Biochemist: What surface does this 82-residue minibinder cover on its target, a DUF1540 domain-containing protein?

The target sequence is: MTKLDCNVTSCLHNSDNYCCKSAIIVEGSQAKDSYDTCCGSFDENKDGSFRNLFKTPESRLEVDCEAVNCVYNEDRHCSAEHIGIAGDGASTAEHTECSTFKTR

The starting binder is: GPPSKFSGKRRALRALNKQKIDEFVALMKQLEDLYDYFKAAGSPMYETALRMGMQLLKLFHNDNYDEAISLLKKYLKFLRAQ

Computed backbone of the complex, before any changes:
């Protein structure tokens, strides 16, 4: 499992810069840098629909990853101890990225 | 990001789930209102609503939309009877 920090506060699954999912997928099979990746698990939080009272964020989760050129990618799973997902103000998944991506 | 970094199959799946996500969000708003009502009334049922909400969000965040919606409807029916 991997520690995740996420600044995408526009995501339904975000709580205090953590993710409430137990697994996510990073997309970008042809990625050459972070900009070519995205969080495929992003869902837009329209009008702040969820309150903090009910959210149960996870500090560690499974990270599946299609970005096979990343040094941390092992058989489409992330082996990094810690990753970041960036995209403050994103309204779509393609406006997000894995900021930890590092090409082989 | 640029076009084509995003899987077409995954984008199509997300579109199919959009209606379920919108339904769950609307129903969860009702649970939040019941939580506020019970808390303002001094009813211990606000703790029950909180635990229900946490369970439901765990299902929802792990893509168990049909189960989450079904359970949420049952919980709302129960809470409204209190």
């Amino acid at each position: 499992m991997t520690k995740l920090d996420c600044n995408v506060t526009s995501c339904l699954h975000n709580s205090d810069n953590y993710c409430c999912k137990s697994a996510i997928i990073v997309e970008g099979s042809q990625a050459k840098d972070s900009y070519d990746t995205c969080c495929g698990s992003f869902d837009e939080n329209k009008d702040g629909s969820f309150r903090n009272l009910f959210k149960t964020p996870e500090s560690r989760l499974e990270v599946d990853c299609e970005a096979v050129n990343c040094v941390y990618n092992e058989d489409r799973h992330c082996s990094a101890e810690h990753i970041g997902i960036a995209g403050d103000g994103a309204s779509t998944a393609e406006h997000t990225e894995c900021s930890t991506f590092k090409t082989r | 990001g640029p076009p084509s970094k995003f899987s077409g199959k995954r984008r199509a799946l997300r579109a199919l789930n959009k209606q379920k996500i919108d339904e769950f969000v609307a129903l969860m708003k009702q649970l939040e209102d019941l939580y506020d009502y019970f808390k303002a009334a001094g009813s211990p049922m606000y703790e029950t609503a909180l635990r229900m909400g946490m369970q439901l969000l765990k299902l929802f965040h792990n893509d168990n939309y049909d189960e989450a919606i079904s359970l949420l409807k049952k919980y709302l029916k129960f809470l409204r009877a209190q």

Structural biologist: Mostly loops and short helical stretches. Two binder helices gather around the target's Phe50 and Phe54, with its Lys21 and Arg51 at the edges, while the binder's N-terminal region reaches target Glu27 and Glu94. All structures and binding effects here are computed, so experiments might show something different.

Biochemist: Does the variant with arginine in place of binder Glu32 retain less affinity than the starting design?

Structural biologist: Yes, it is predicted to retain less. Glu32, in the first helix, hydrogen-bonds to the backbone of target Arg51 and rests against Phe54. Arginine loses both contacts and puts a positive charge near Arg51, probably repelling it. Binder Met28, Leu31 and Tyr35 also lose their packing against target Phe54.

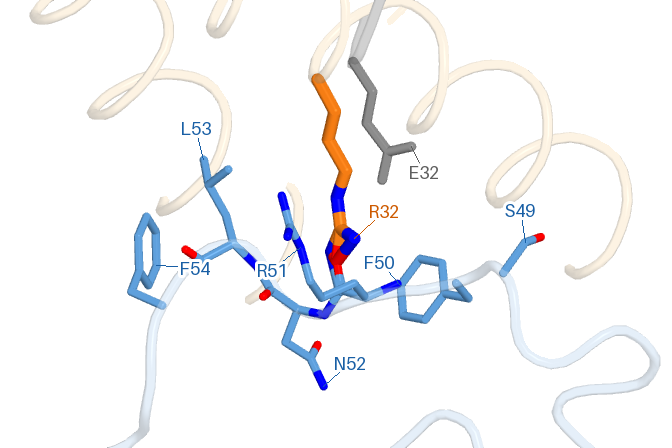
Arginine (orange) in place of binder Glu32 (gray), with target residues including Arg51, Leu53 and Phe54 in blue. Only one of the repeated predictions is pictured each time, with dashes for its possible hydrogen bonds; the text follows the consensus of the predictions, so the two can differ.

Biochemist: Do asparagine in place of Gly1 and methionine in place of Ala49 give the target a stronger partner?

Structural biologist: No, an equivalent one in the model, so neither is kept. The binder's first residue loses its backbone hydrogen bond with target Glu94, apparently at little cost. Position 49 only grazes target Phe54 with either side chain.

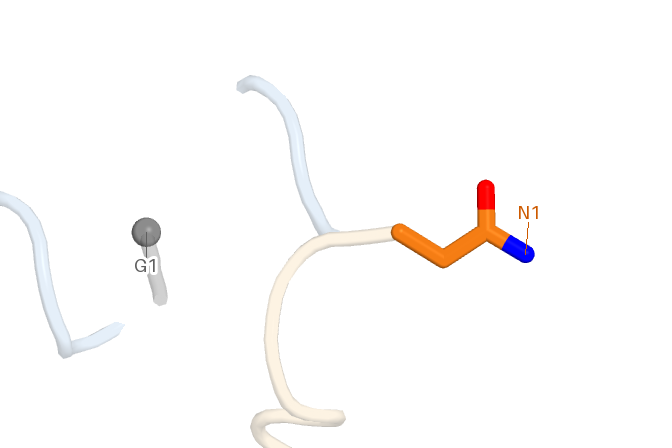
Asparagine in place of binder Gly1, with the old binder overlaid on the new pose.

Biochemist: Is phenylalanine in place of His61 a help, a hindrance or neither?

Structural biologist: A predicted help, and this variant becomes the current lead. This second-helix position gives up a hydrogen bond to target His13, but still lies against His13 and Cys20 and now reaches Phe50. A nonpolar ring probably suits that partly hydrophobic patch better.

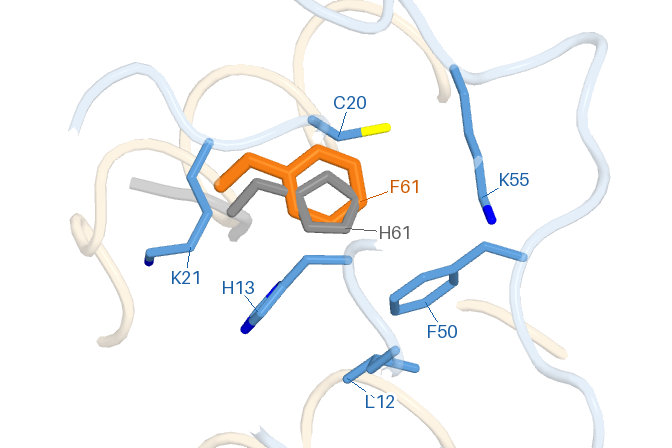
Phenylalanine in place of binder His61, with target His13, Cys20, Lys21 and Phe50.

Biochemist: Is methionine in place of Leu50, with histidine in place of Phe61, worth pursuing?

Structural biologist: No, it is expected to bind worse. Methionine keeps contact with target Phe54 but loses Leu53, while histidine trades target Phe50 for hydrogen bonds to His13 and Asn52. Undoing the previous gain probably contributes; methionine's own effect is unclear.

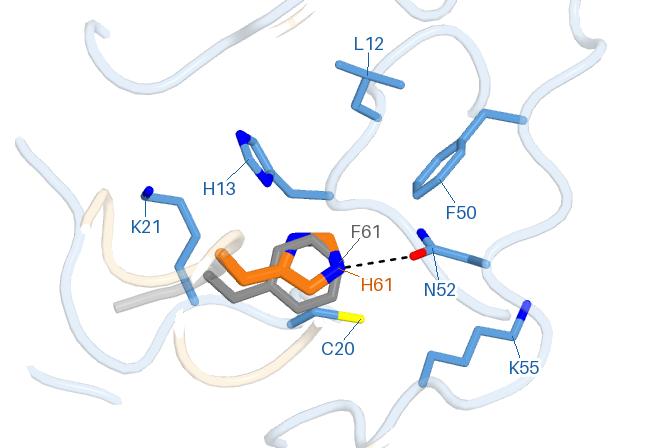
Histidine in place of binder Phe61, with target His13, Phe50 and Asn52.

Biochemist: Is glutamate in place of binder Asp36 predicted to improve on the current lead?

Structural biologist: No, it is a large predicted step backward. Both acids form a salt bridge with target Arg51. The longer side chain may fit less comfortably, but the contacts don't explain so large a drop.

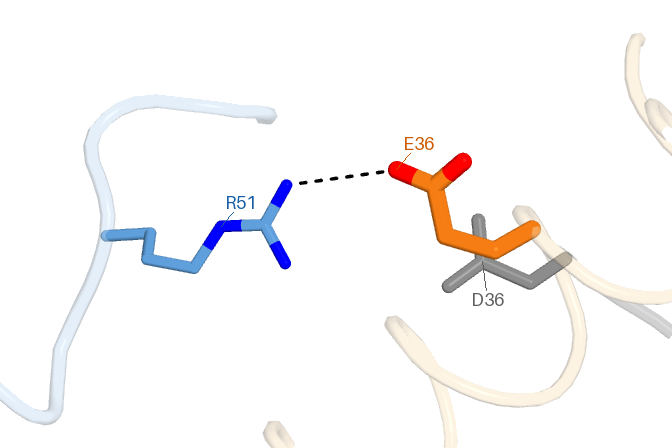
Glutamate in place of binder Asp36, with target Arg51.

Biochemist: Does the binder retain less affinity with valine in place of Asp63?

Structural biologist: Yes, far less by prediction. Asp63, in the loop after the second helix, forms a salt bridge with target Lys21, which valine cannot do. That loss may matter, but the variant's placement is too uncertain to describe its contacts.

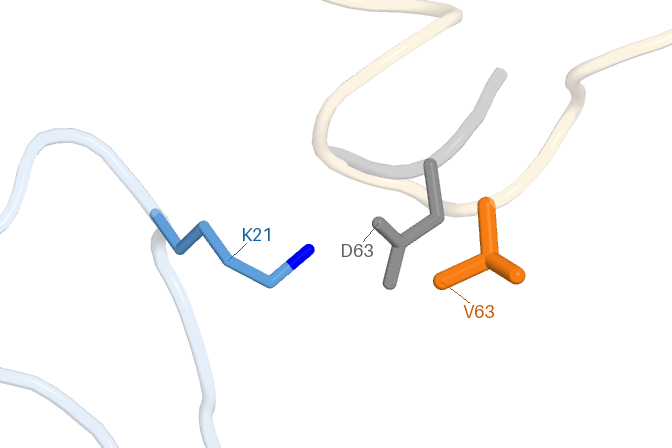
Valine in place of binder Asp63, with target Lys21.

Biochemist: Does asparagine in place of Glu32 make a stronger partner?

Structural biologist: No, a far weaker one in the model. The shorter, neutral side chain bonds to the backbone of target Ser49 instead of Arg51, and binder positions 31 and 32 both lose target Phe54. Glutamate's reach and charge may both count here.

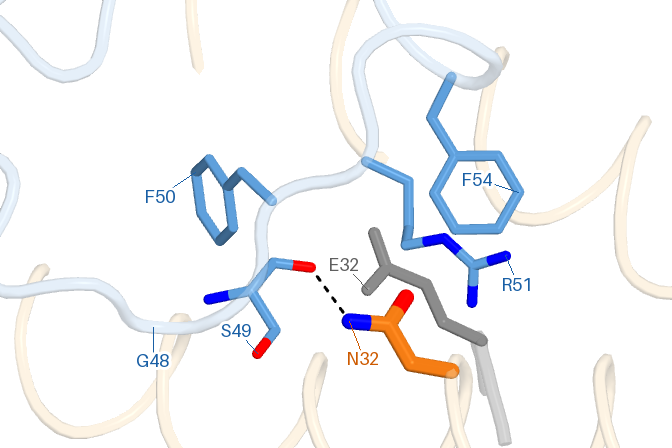
Asparagine in place of binder Glu32, with target Ser49, Arg51 and Phe54.

Biochemist: What is your verdict on tryptophan in place of Glu32 together with glutamate in place of Asp63?

Structural biologist: A major predicted hindrance. The original residues engage target Arg51 and Lys21, respectively, and the variant has no reliable pose. A bulky ring or a longer acid could each disturb the fit, so neither takes the blame alone.

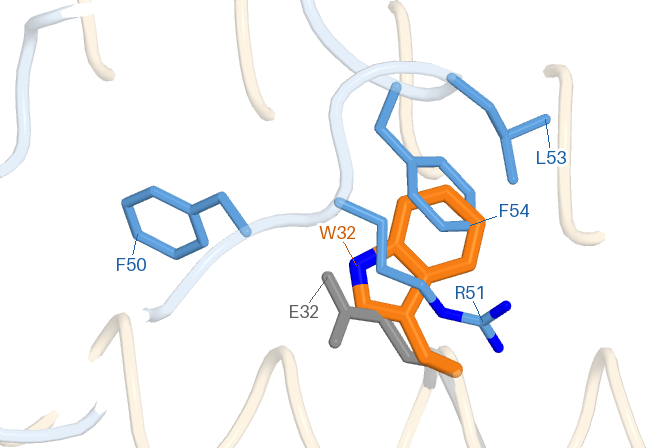
Tryptophan in place of binder Glu32, overlaid on the earlier pose, with target Phe50, Arg51, Leu53 and Phe54.

Biochemist: Is serine in place of Pro3, plus methionine in place of Arg10, worth pursuing?

Structural biologist: Not for binding, which is predicted to stay about level. Position 3 has no lasting target contact either way. Methionine still leans on target Glu27 but gives up salt bridges to Glu27 and Glu66, suggesting those are dispensable.

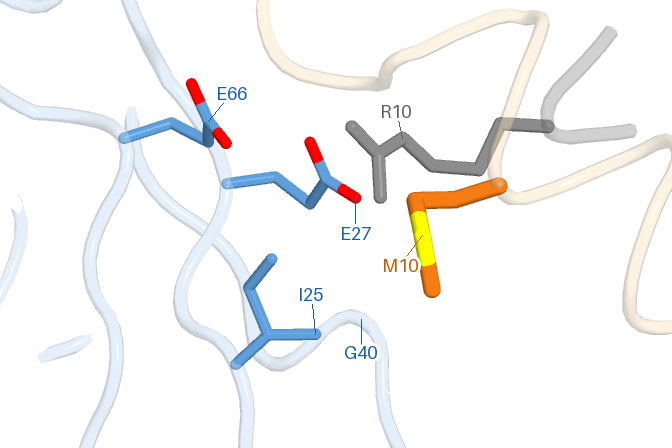
Methionine in place of binder Arg10, with target Ile25, Glu27, Gly40 and Glu66.

Biochemist: Are leucine in place of Phe6 and lysine in place of Arg14 an improvement?

Structural biologist: Yes, a predicted improvement, and both join Phe61 in the current lead. Phe6 has no steady contact in the preceding lead, whereas leucine nestles against target Glu27, Cys38, Ala93 and Glu94. Lysine exchanges a salt bridge with target Glu27 for one with Asp43 and bonds to the backbone of Gly40 and Phe42. Either mutation, or both, could supply the gain.

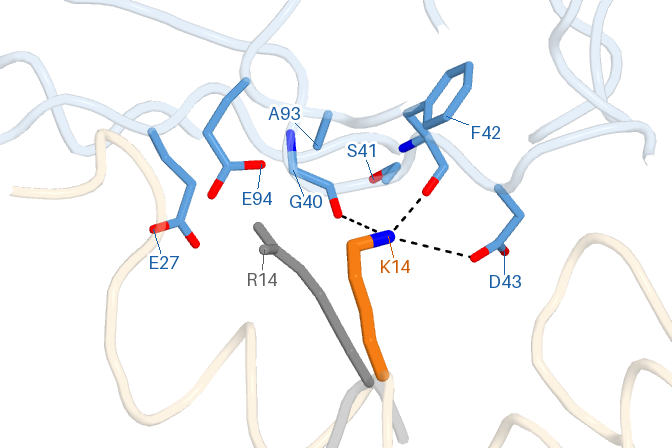
Lysine in place of binder Arg14, with target Glu27, Gly40, Phe42 and Asp43.

Biochemist: Does proline in place of Asp63 leave less affinity?

Structural biologist: Yes, much less computed affinity. The salt bridge to target Lys21 disappears with nothing steady replacing it, and binder Ser7 loses a hydrogen bond to target Glu27. Proline may also constrain the loop, but valine's similar result points to the missing acid.

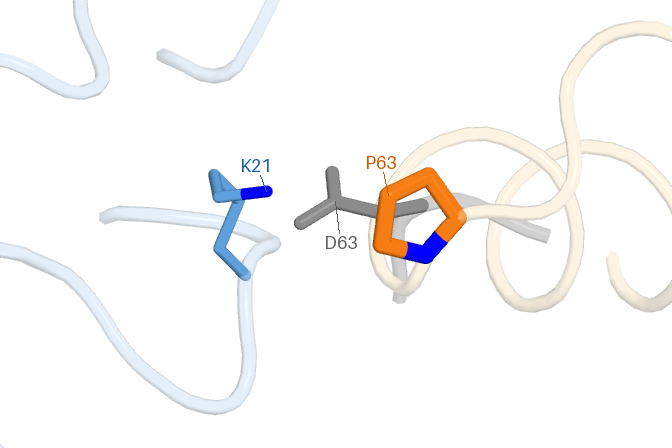
Proline in place of binder Asp63, with target Lys21.

Biochemist: Does asparagine in place of Arg10 give a stronger partner?

Structural biologist: No, a comparable one by prediction, so arginine stays. Asparagine remains against target Glu27 and Gly40, replacing the salt bridge with hydrogen bonds to Glu27 and the Gly40 backbone. Again, positive charge seems optional here.

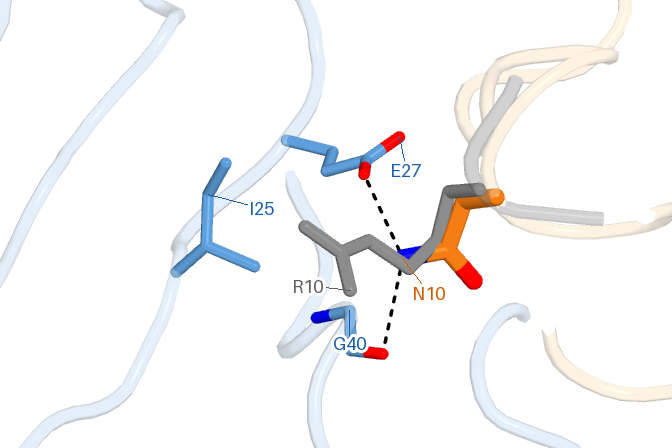
Asparagine in place of binder Arg10, with target Ile25, Glu27 and Gly40.

Biochemist: Do alanine in place of Ser7 and glutamate in place of Leu31 help, hinder or do neither?

Structural biologist: They greatly hinder modelled binding. Alanine loses serine's hydrogen bonds to target Glu27, and binder Ser4 and Lys5 lose contacts too. Glutamate hardly reaches target Phe54, where leucine sits snugly. Charge beside that ring is plausibly costly, but the two effects can't be separated.

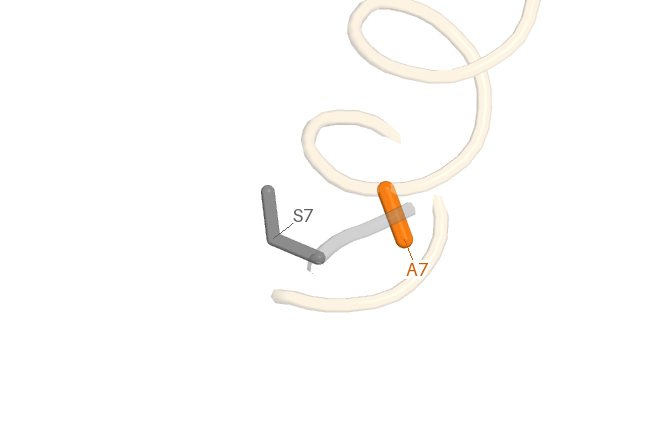
Alanine in place of binder Ser7, with the old binder overlaid on the new pose.

Biochemist: Is tyrosine in place of binder Asp36 worth pursuing?

Structural biologist: No, it is predicted to bind worse. Tyrosine touches target Leu53 but forfeits the salt bridge with Arg51, and binder Tyr35 loses target Phe54. The new packing apparently doesn't repay those losses.

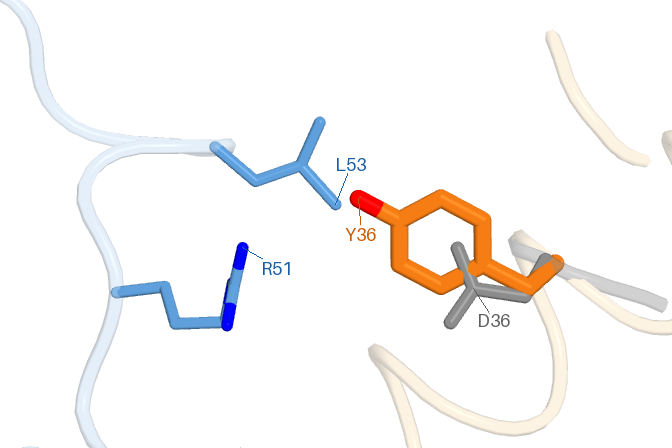
Tyrosine in place of binder Asp36, with target Arg51 and Leu53.

Biochemist: Does phenylalanine in place of Leu57 improve on the current lead?

Structural biologist: No, the prediction is a step backward. From the second helix, leucine meets target Phe50, Phe54 and Lys55. Phenylalanine keeps both rings but loses Lys55, so shape may matter more than added bulk.

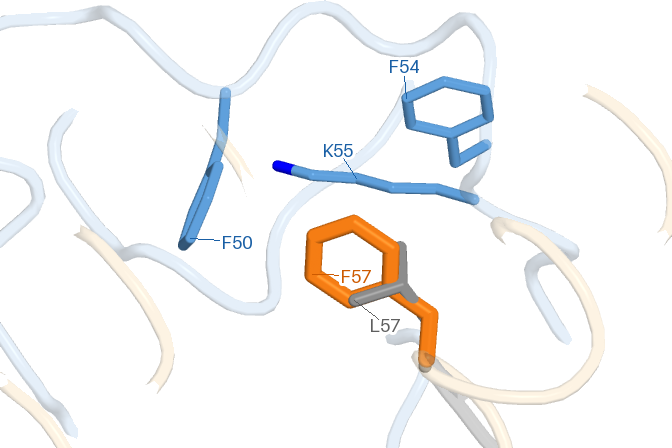
Phenylalanine in place of binder Leu57, with target Phe50, Phe54 and Lys55.

Biochemist: Does the variant with lysine in place of Met54 retain less affinity?

Structural biologist: No, it is predicted to hold more, and it becomes the current lead. Both side chains lie against target Phe54, lysine presumably through its hydrocarbon stem. That unchanged contact doesn't explain the gain.

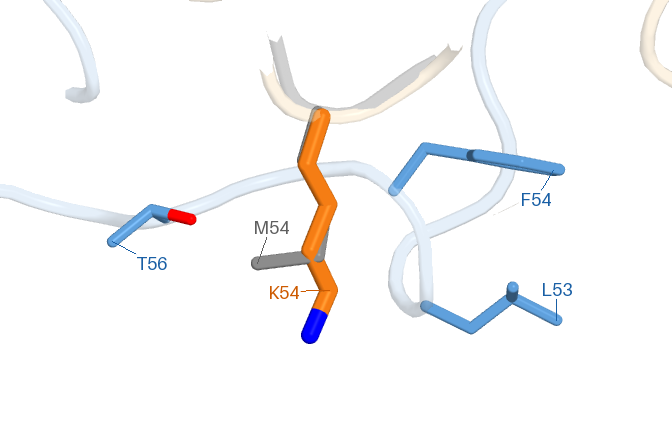
Lysine in place of binder Met54, with target Leu53, Phe54 and Thr56.

Biochemist: Which design is best overall?

Structural biologist: The one with leucine in place of Phe6, lysine in place of both Arg14 and Met54, and phenylalanine in place of His61. Its predicted binding is far better than the starting design's, and its interface is modelled with confidence.

Its sequence is: GPPSKLSGKRRALKALNKQKIDEFVALMKQLEDLYDYFKAAGSPMYETALRMGKQLLKLFFNDNYDEAISLLKKYLKFLRAQ

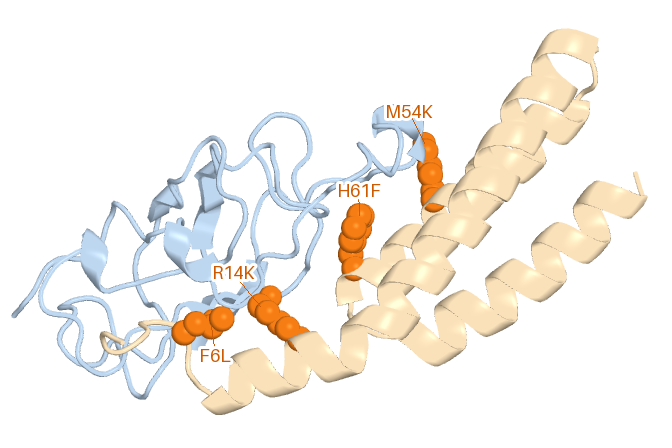
The final complex, with the target pale blue, the binder pale orange and side chains that differ from the start as orange spheres.

Biochemist: So what does this target want from a binder?

Structural biologist: The predictions favor a largely nonpolar face around target Phe50 and Phe54, supplied by binder Phe24, Val25, Met28, Leu31, Tyr35, Leu50, Leu57, Phe60 and Phe61, with lysine preferred to methionine at 54. They also favor particular acids on the binder: Glu32 for the backbone of target Arg51, Asp36 for its charge, and Asp63 for target Lys21. Binder Leu6 and Lys14 are favored as a pair, while position 10 tolerates neutral replacements.

They argue against removing those acids, lengthening binder Asp36 to glutamate, putting a positive charge at 32 or a phenyl ring at 57, and combining alanine at 7 with glutamate at 31.